Biochemist: I'd like to walk through a nanobody against a DUF4349 domain-containing protein from Flavobacteriales. The binder covers a helical face of the target and the loop beside it, a surface that mixes glutamates with a strip of greasy and aromatic side chains. All three of its CDR loops take part. Here are the two chains, each numbered straight along the sequence shown, not by an antibody scheme.

Target: MFLSNKIYSTLLYILIICSACQNQENKIEIKTIEELEQITLSDINILQNINTNHIKNNIQLGELNILKLEEKELDSISVELIYFEYREYLNYINQTTTIINSINSLKNTLTTNQDQLNALKIDYSQSKNRRSDLDKHLKNEKIFVQTTSQEIKKINSILSQLNAKFDTLNKKIELIIYEN

Starting nanobody: EVQLVESGGGLVQPGGSLRLSCAASGRTSRLRSMAWFRQAPGQEREFVAGIRVLIGETLYADSVRGRFTNSRDNSKNTLYLQMNSLRAEDTAVYYCAAGRRSLQRFILNPSSYNYWGQGTLVTVSS

In silico complex, binder last:
Amino acid sequence: MFLSNKIYSTLLYILIICSACQNQENKIEIKTIEELEQITLSDINILQNINTNHIKNNIQLGELNILKLEEKELDSISVELIYFEYREYLNYINQTTTIINSINSLKNTLTTNQDQLNALKIDYSQSKNRRSDLDKHLKNEKIFVQTTSQEIKKINSILSQLNAKFDTLNKKIELIIYEN
Amino acid sequence: EVQLVESGGGLVQPGGSLRLSCAASGRTSRLRSMAWFRQAPGQEREFVAGIRVLIGETLYADSVRGRFTNSRDNSKNTLYLQMNSLRAEDTAVYYCAAGRRSLQRFILNPSSYNYWGQGTLVTVSS
Repeated sequence: MFLSNKIYSTLLYILIICSACQNQENKIEIKTIEELEQITLSDINILQNINTNHIKNNIQLGELNILKLEEKELDSISVELIYFEYREYLNYINQTTTIINSINSLKNTLTTNQDQLNALKIDYSQSKNRRSDLDKHLKNEKIFVQTTSQEIKKINSILSQLNAKFDTLNKKIELIIYEN
Repeated sequence: EVQLVESGGGLVQPGGSLRLSCAASGRTSRLRSMAWFRQAPGQEREFVAGIRVLIGETLYADSVRGRFTNSRDNSKNTLYLQMNSLRAEDTAVYYCAAGRRSLQRFILNPSSYNYWGQGTLVTVSS
């Protein structure tokens, strides 16, 4: 009985030490996941700061004004005078519509990325699953997070540029609709 | 009124090319869009390519992007469709349409077009 207990106590210490060593080995991967979580949180904040209702209202106004403009009899000289403004106004409506339609999908992707990163962090912390499977999953999640972040930054930059010029374009278009 | 007359259809081998023309005549000053649609037997008309008349901007269906080029000669009121790398699934009657609206949802929708041509048959077969 005494010899058996000493052997079990030694094996228990070995098991505890081995578990602590594996947790220490995974700290770099957990740190990487935490950095990816910070990127995902920053991207969520970017999307939350987009005033989608304002942009939707601009789209509705823009479509109405295009219909009014297109009801006018426009000869070739009049078209040449307004060509740039007309083209840019249509491009605003089309580009902002495409972006607005993508925002809900991007929000869902960010939520999924958050959930996957948290689950992966727990798996590394508990040393569950084979290490090669966890490393493959982390590599894939890193790609998803970075790709999604690049798209969100691109969309935010495009929306900033488009919104900066809409009011000026809209005033020019309304002058053509109502003053001619 | 506006009249549309298509031409240039025919028989071609897979990988070949055809150029369709659509001549518009009549009161064309209120046209804002022109488009090509196609209809295979037993199928609904599908959008192929469109153009915003006033600015020359073109739109394409995904199935033809990179293979077809839509263009317009403003001086002749003629719409062209250059079709390259043709496939058997491109076999259809091709219709020219013209309308008074240039917003994308109208360009893509055959119900929004006021004027239609008679169609020209394109057959892609070996």

Structural biologist: One caution first: nobody has measured this binding. The structures and the verdicts alike are computed predictions.

Biochemist: Understood. Let's begin in CDR3, with three mutations at once: S102D, L103Y and R105Y. Does this mutant enhance binding of the nanobody to the target?

Structural biologist: No, it is predicted to reduce binding, and by a large margin. In the starting design, the backbone of Ser102 hydrogen-bonds to the target's Glu70, and its side chain reaches Glu70 and Tyr86. Leu103 packs against Glu63, Ile66 and Ile93, and Arg105 forms a salt bridge with Glu63. The model finds no reliable pose for the mutant, so there are no new contacts to read. One likely contributor is charge: Asp102 would put a negative group near Glu70, while Tyr105 gives up the positive one facing Glu63. The three can't be separated here, and the starting design stays.

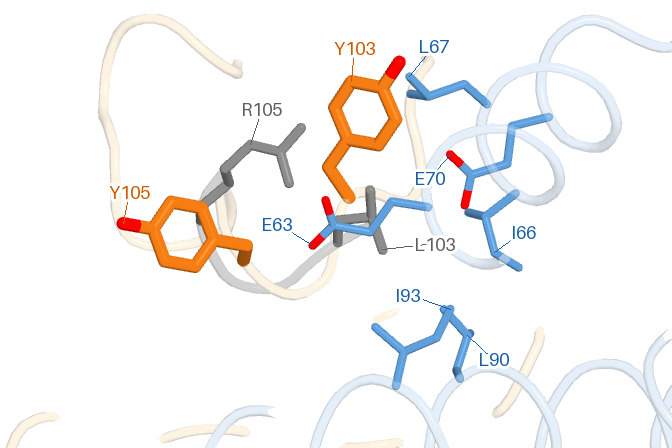
The binder's L103Y and R105Y, old side chains in gray and new ones in orange, laid onto the earlier design's pose beside the target's Glu63, Ile66, Leu67, Glu70, Leu90 and Ile93 in blue. Throughout, dashed lines are the polar contacts of just the one model drawn; the text follows the consensus of the predictions, so the two can differ.

Biochemist: Next, R52V in CDR2 together with R105K in CDR3. How does that mutant compare with the starting design in its binding to the target?

Structural biologist: It is predicted to bind better, so it becomes the working design. Lys105 keeps the salt bridge to the target's Glu63, as expected when one positive side chain replaces another. Val52 has only a faint contact with Leu90, where Arg52 had packed. Elsewhere, the binder's Glu57 now pairs with the target's Arg87, and Arg101 with Glu70. Those new salt bridges may account for the gain, but I can't assign it to either mutation alone.

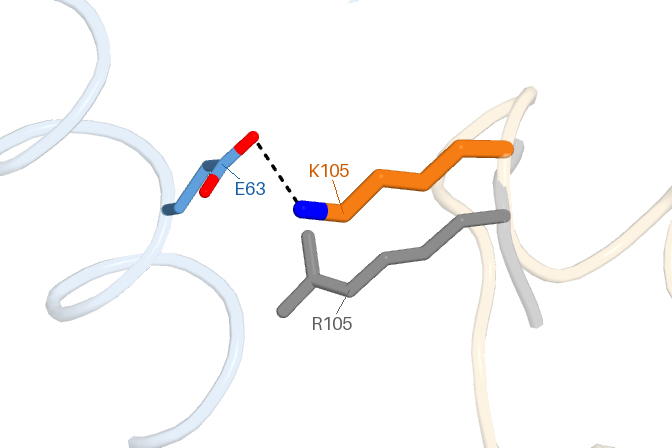
R105K on the binder, with the target's Glu63.

Biochemist: From that design, take R32Y in CDR1 plus S102N in CDR3. Would ordering the pair give me a better binder than I have now?

Structural biologist: No, a much worse one, according to the prediction. Arg32 had packed on the target's Glu70 and hydrogen-bonded to the backbone of Lys72. Tyr32 makes only weak contacts with Glu70, Val79 and Tyr86. Asn102 keeps the hydrogen bonds of Ser102 and adds packing on Leu90, so its own contacts look fine. Around them, though, Arg30 loses its hydrogen bond to the backbone of Glu71, and Ile55 lets go of Tyr83. Perhaps the bulkier Asn102 disturbs how the loops settle, but this mutant alone can't show which change is at fault. The working design stands.

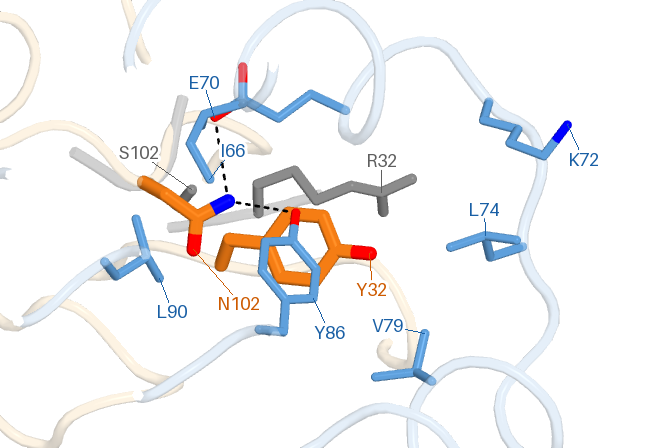
R32Y and S102N on the binder, with the target's Ile66, Glu70, Lys72, Leu74, Val79, Tyr86 and Leu90.

Biochemist: Then R32Y by itself, with Ser102 left alone. Does it hold on to the target more tightly?

Structural biologist: Seemingly yes; the prediction favors it, and it becomes the working design. Here Tyr32 hydrogen-bonds to the backbone of the target's Leu69 and Lys72 and packs on Glu70, Leu74 and Ile77. An aromatic ring with a polar end plausibly suits a spot that offers both greasy side chains and exposed backbone. Ser29 also gains a backbone hydrogen bond with Leu74. Set beside the previous mutant, this implicates Asn102 in that failure, at least when Tyr32 is present.

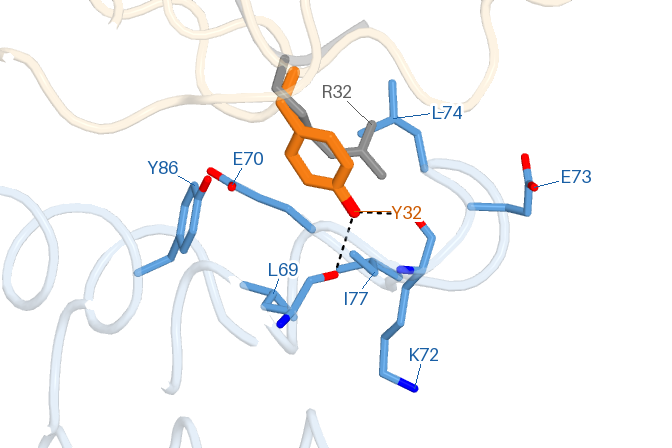
R32Y on the binder, with the target's Leu69, Glu70, Lys72, Glu73, Leu74, Ile77 and Tyr86.

Biochemist: Back to CDR3 for L103I, Q104D and F106Y together. I'm curious whether they leave the target bound more firmly than the working design does.

Structural biologist: Yes, more firmly, by prediction, and all three are carried forward. Ile103 still packs on the target's Glu63, Ile66 and Ile93, though it gives up Leu90. Asp104 keeps the backbone hydrogen bond and the packing that Gln104 had with Asn94, and adds a side-chain hydrogen bond to that same residue. That extra polar contact is a reasonable explanation, but not a proven one, since the three changes came together. Residue 106 has no steady contact with the target before or after.

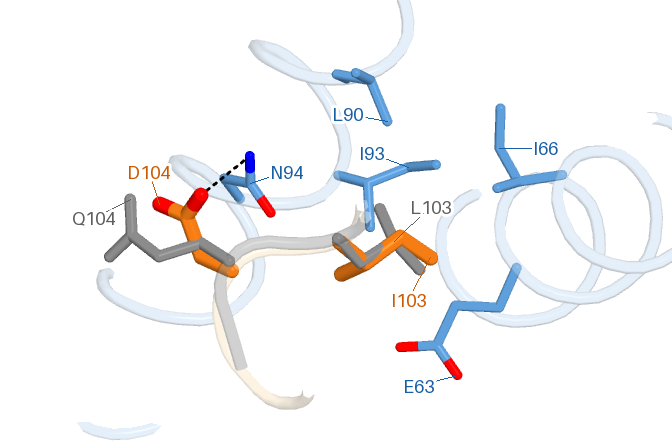
L103I and Q104D on the binder, with the target's Glu63, Ile66, Leu90, Ile93 and Asn94.

Biochemist: Now T28S in CDR1 with S102G in CDR3. Does that mutant enhance binding?

Structural biologist: No, binding is predicted to drop sharply, so the working design is unchanged. Gly102 keeps the backbone hydrogen bond to the target's Glu70, but with no side chain it loses the ones to Glu70 and Tyr86. Thr28 had only a marginal contact with Leu74, and Ser28 has none. Ser29 also loses its hydrogen bonds to Glu73 and Leu74. The missing hydroxyl at 102 is the likelier cause, though T28S was never tested alone.

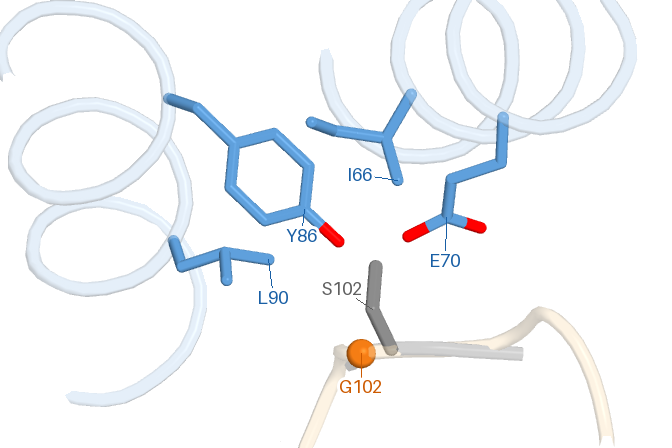
S102G on the binder, with the target's Ile66, Glu70, Tyr86 and Leu90.

Biochemist: And E57D, a single mutation in CDR2? How does it compare with the working design?

Structural biologist: It is expected to bind comparably, so the working design keeps Glu57. Asp57 retains the salt bridge to the target's Arg87 but loses the packing that the longer Glu57 had on it. Ile55 picks up a backbone hydrogen bond to Tyr83. Holding on to the negative charge is probably what matters most here.

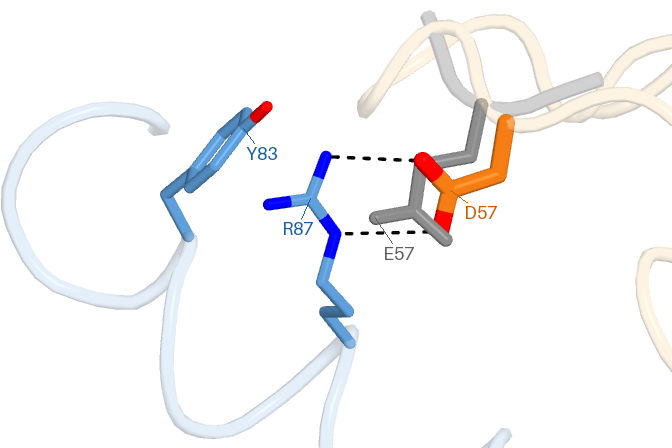
E57D on the binder, with the target's Tyr83 and Arg87.

Biochemist: What about I103M in CDR3? Would ordering it give me a better binder?

Structural biologist: No, a far worse one, the model predicts, and Ile103 stays. The local contacts don't explain that. Met103 still packs on the target's Glu63, Ile66 and Ile93, and adds Leu67. The losses are in CDR1, where Ser29 drops its hydrogen bonds to Glu73 and Leu74, and Tyr32 drops the one to the backbone of Leu69. Methionine is more flexible than isoleucine, which may play a part, but that is a guess.

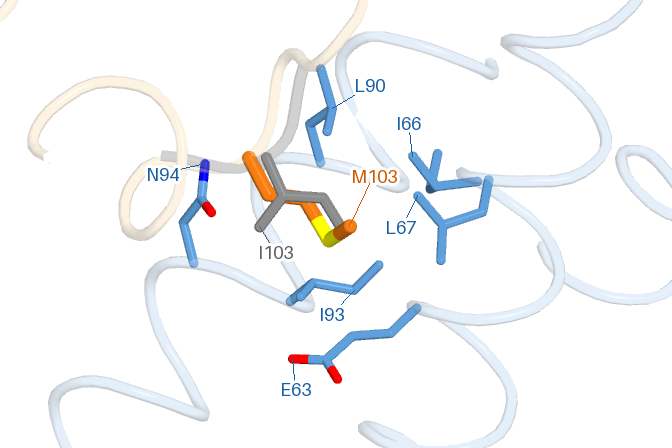
I103M on the binder, with the target's Glu63, Ile66, Leu67, Leu90, Ile93 and Asn94.

Biochemist: In CDR1, S29R would put a positive charge near an acidic residue. Does that mutant grip the target more tightly?

Structural biologist: Seemingly not; its predicted grip stays similar, and the working design keeps Ser29. Arg29 swaps serine's hydrogen bond to the target's Glu73 for packing and a salt bridge with it, and keeps the backbone hydrogen bond with Leu74. Arg30 already pairs with Glu73, so a second positive charge may add little.

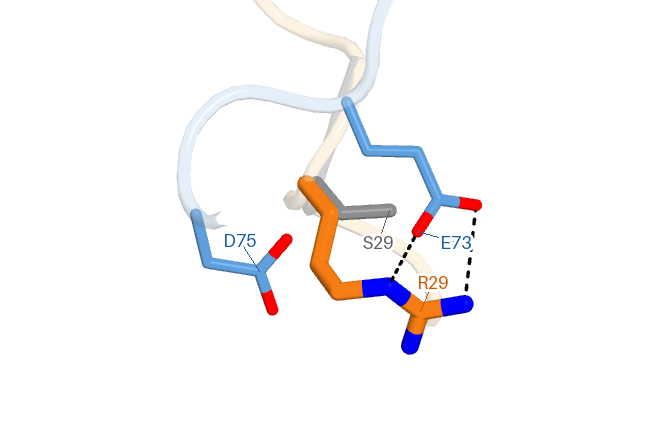
S29R on the binder, with the target's Glu73 and Asp75.

Biochemist: Then R100Y alongside S102N, both in CDR3. Is the target bound more firmly than in the working design?

Structural biologist: No, much less firmly, as far as the prediction goes. In the working design, Arg100 packs on the target's Glu70 and forms a salt bridge with Glu71, while Ser102 has its hydrogen bonds to Glu70 and Tyr86. The mutant's pose is too uncertain to interpret. Tyr100 can't replace the lost positive charge, but Asn102 was already under suspicion, so the blame stays shared. Neither is kept.

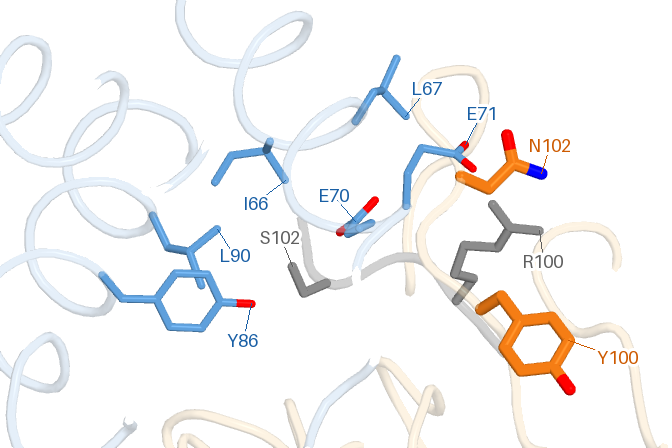
R100Y and S102N on the binder, laid onto the earlier design's pose, with the target's Ile66, Leu67, Glu70, Glu71, Tyr86 and Leu90.

Biochemist: K105G is a cleaner test, one mutation in CDR3. Does it enhance binding?

Structural biologist: No, it is predicted to weaken binding severely, and Lys105 stays. That lysine's listed contact is its salt bridge to the target's Glu63, and glycine has no side chain to make one. Glycine could also loosen the loop. The modelled complex is no longer well defined, so the contacts can't tell those effects apart.

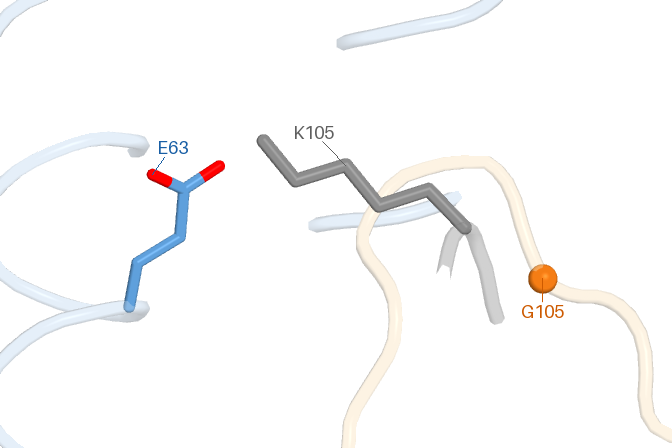
K105G on the binder, with the target's Glu63.

Biochemist: Now one from each loop: T28S, L54P and D104G. How does the triple mutant compare?

Structural biologist: It is predicted to bind far worse than the working design, which carries on unaltered. Leu54 packs on the target's Leu74, Ile77 and Tyr86, and Asp104 hydrogen-bonds to Asn94. Proline is rigid and glycine has no side chain, so either could hurt. With no dependable pose and three changes at once, I can't apportion the damage.

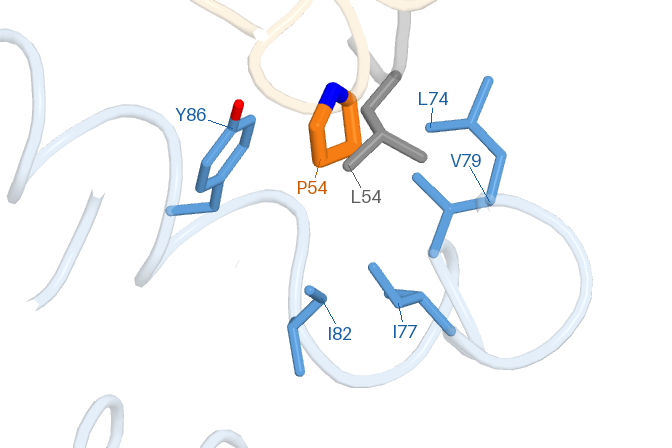
L54P on the binder, laid onto the earlier design's pose, with the target's Leu74, Ile77, Val79, Ile82 and Tyr86.

Biochemist: And R30S, D104Y and K105G together? Would that be a better binder?

Structural biologist: No, a much worse one by prediction, so none is adopted. The mutant gives up the positive charge of Arg30, which pairs with the target's Glu73, and that of Lys105, which pairs with Glu63. It also replaces Asp104, the partner of Asn94. K105G alone was already predicted to do severe harm, so this result says little about R30S or D104Y.

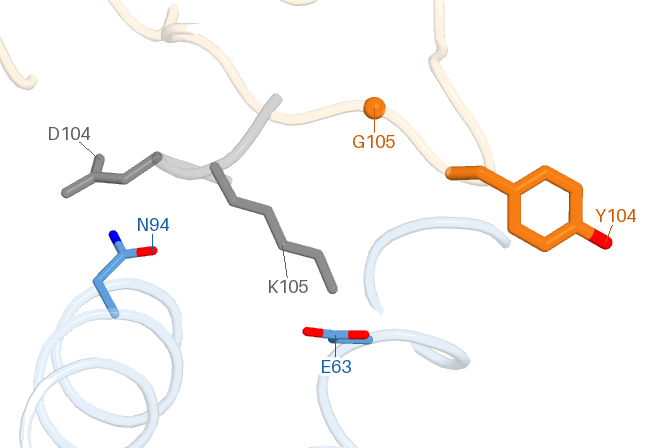
D104Y and K105G on the binder, laid onto the earlier design's pose, with the target's Glu63 and Asn94.

Biochemist: L54D isolates that CDR2 position. Does the mutant hold on more tightly?

Structural biologist: Seemingly not; its grip is predicted to loosen greatly, and Leu54 remains. Leucine sits among the target's Leu74, Ile77 and Tyr86. A charged aspartate is a poor match for such greasy surroundings, which is the likely reason, although the model offers no trustworthy pose to confirm it.

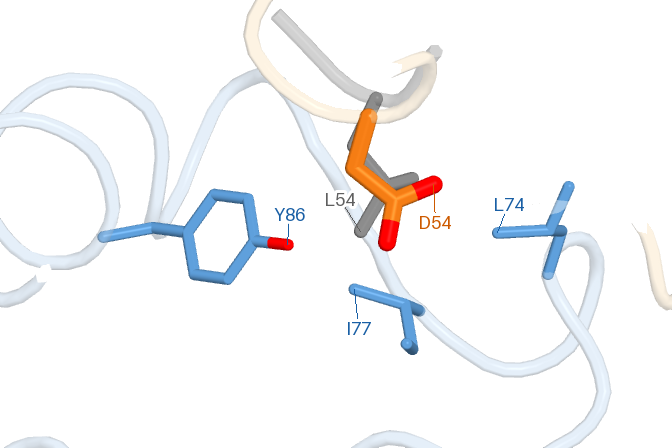
L54D on the binder, laid onto the earlier design's pose, with the target's Leu74, Ile77 and Tyr86.

Biochemist: Last, T28F in CDR1 with R101W in CDR3. Is the target held more firmly?

Structural biologist: No, far less firmly, the prediction says, so the working design is final. Arg101 packs on the target's Leu67 and forms a salt bridge with Glu70. Tryptophan could still pack but carries no charge to pair with the glutamate. That may be the cause, but Phe28 came along too, and the interface can't be modelled with confidence.

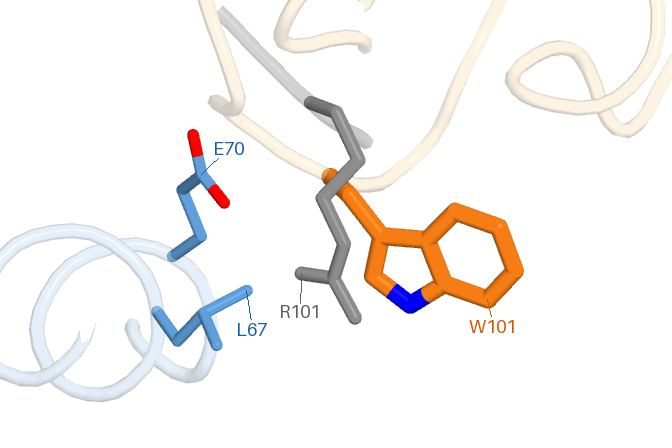
R101W on the binder, laid onto the earlier design's pose, with the target's Leu67 and Glu70.

Biochemist: So where does that leave us?

Structural biologist: The best design carries R32Y, R52V, L103I, Q104D, R105K and F106Y, and is predicted to bind far better than the starting nanobody.

Final nanobody: EVQLVESGGGLVQPGGSLRLSCAASGRTSRLYSMAWFRQAPGQEREFVAGIVVLIGETLYADSVRGRFTNSRDNSKNTLYLQMNSLRAEDTAVYYCAAGRRSIDKYILNPSSYNYWGQGTLVTVSS

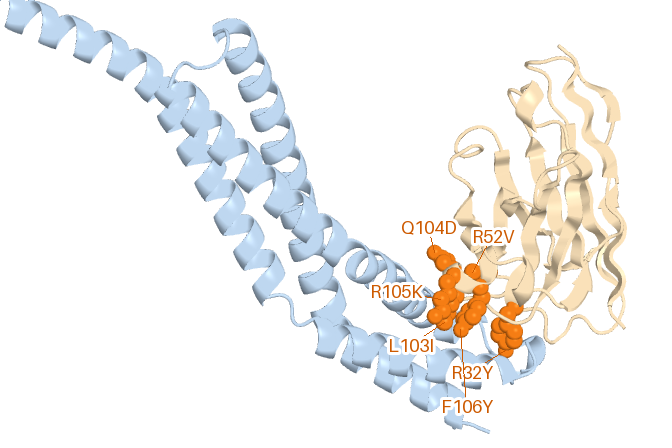
The whole final complex, with the target in pale blue, the binder in pale orange, and the side chains that differ from the start as orange spheres.

Biochemist: What does this target want from a binder, then?

Structural biologist: The predictions favor matching its acidic patches with positive charge and its greasy strip with well-shaped hydrophobic side chains. Position 105 shows the first most clearly: arginine or lysine can pair with the target's Glu63, while glycine alone is strongly disfavored. Arg30, Arg100 and Arg101 also face glutamates and look worth keeping, but they were replaced only in combination with other mutations.

For the greasy strip, keep leucine at 54 and avoid aspartate; proline is suspect, but was tested only in a triple mutant. At 103, isoleucine and leucine both appear in workable designs, whereas methionine is strongly disfavored despite keeping its contacts. Tyrosine at 32 suits the mixed ground near Leu74 and Ile77.

Position 102 seems to want serine, small but able to hydrogen-bond. Aspartate, asparagine and glycine all appeared only in poor mutants, with asparagine the best isolated of them. Aspartate at 104 fits Asn94, though its benefit was never separated from its companions. Positions 29 and 57 are more forgiving: serine or arginine at the first, glutamate or aspartate at the second. And a mutant can keep its local contacts and still be predicted to fail, so judge the whole interface.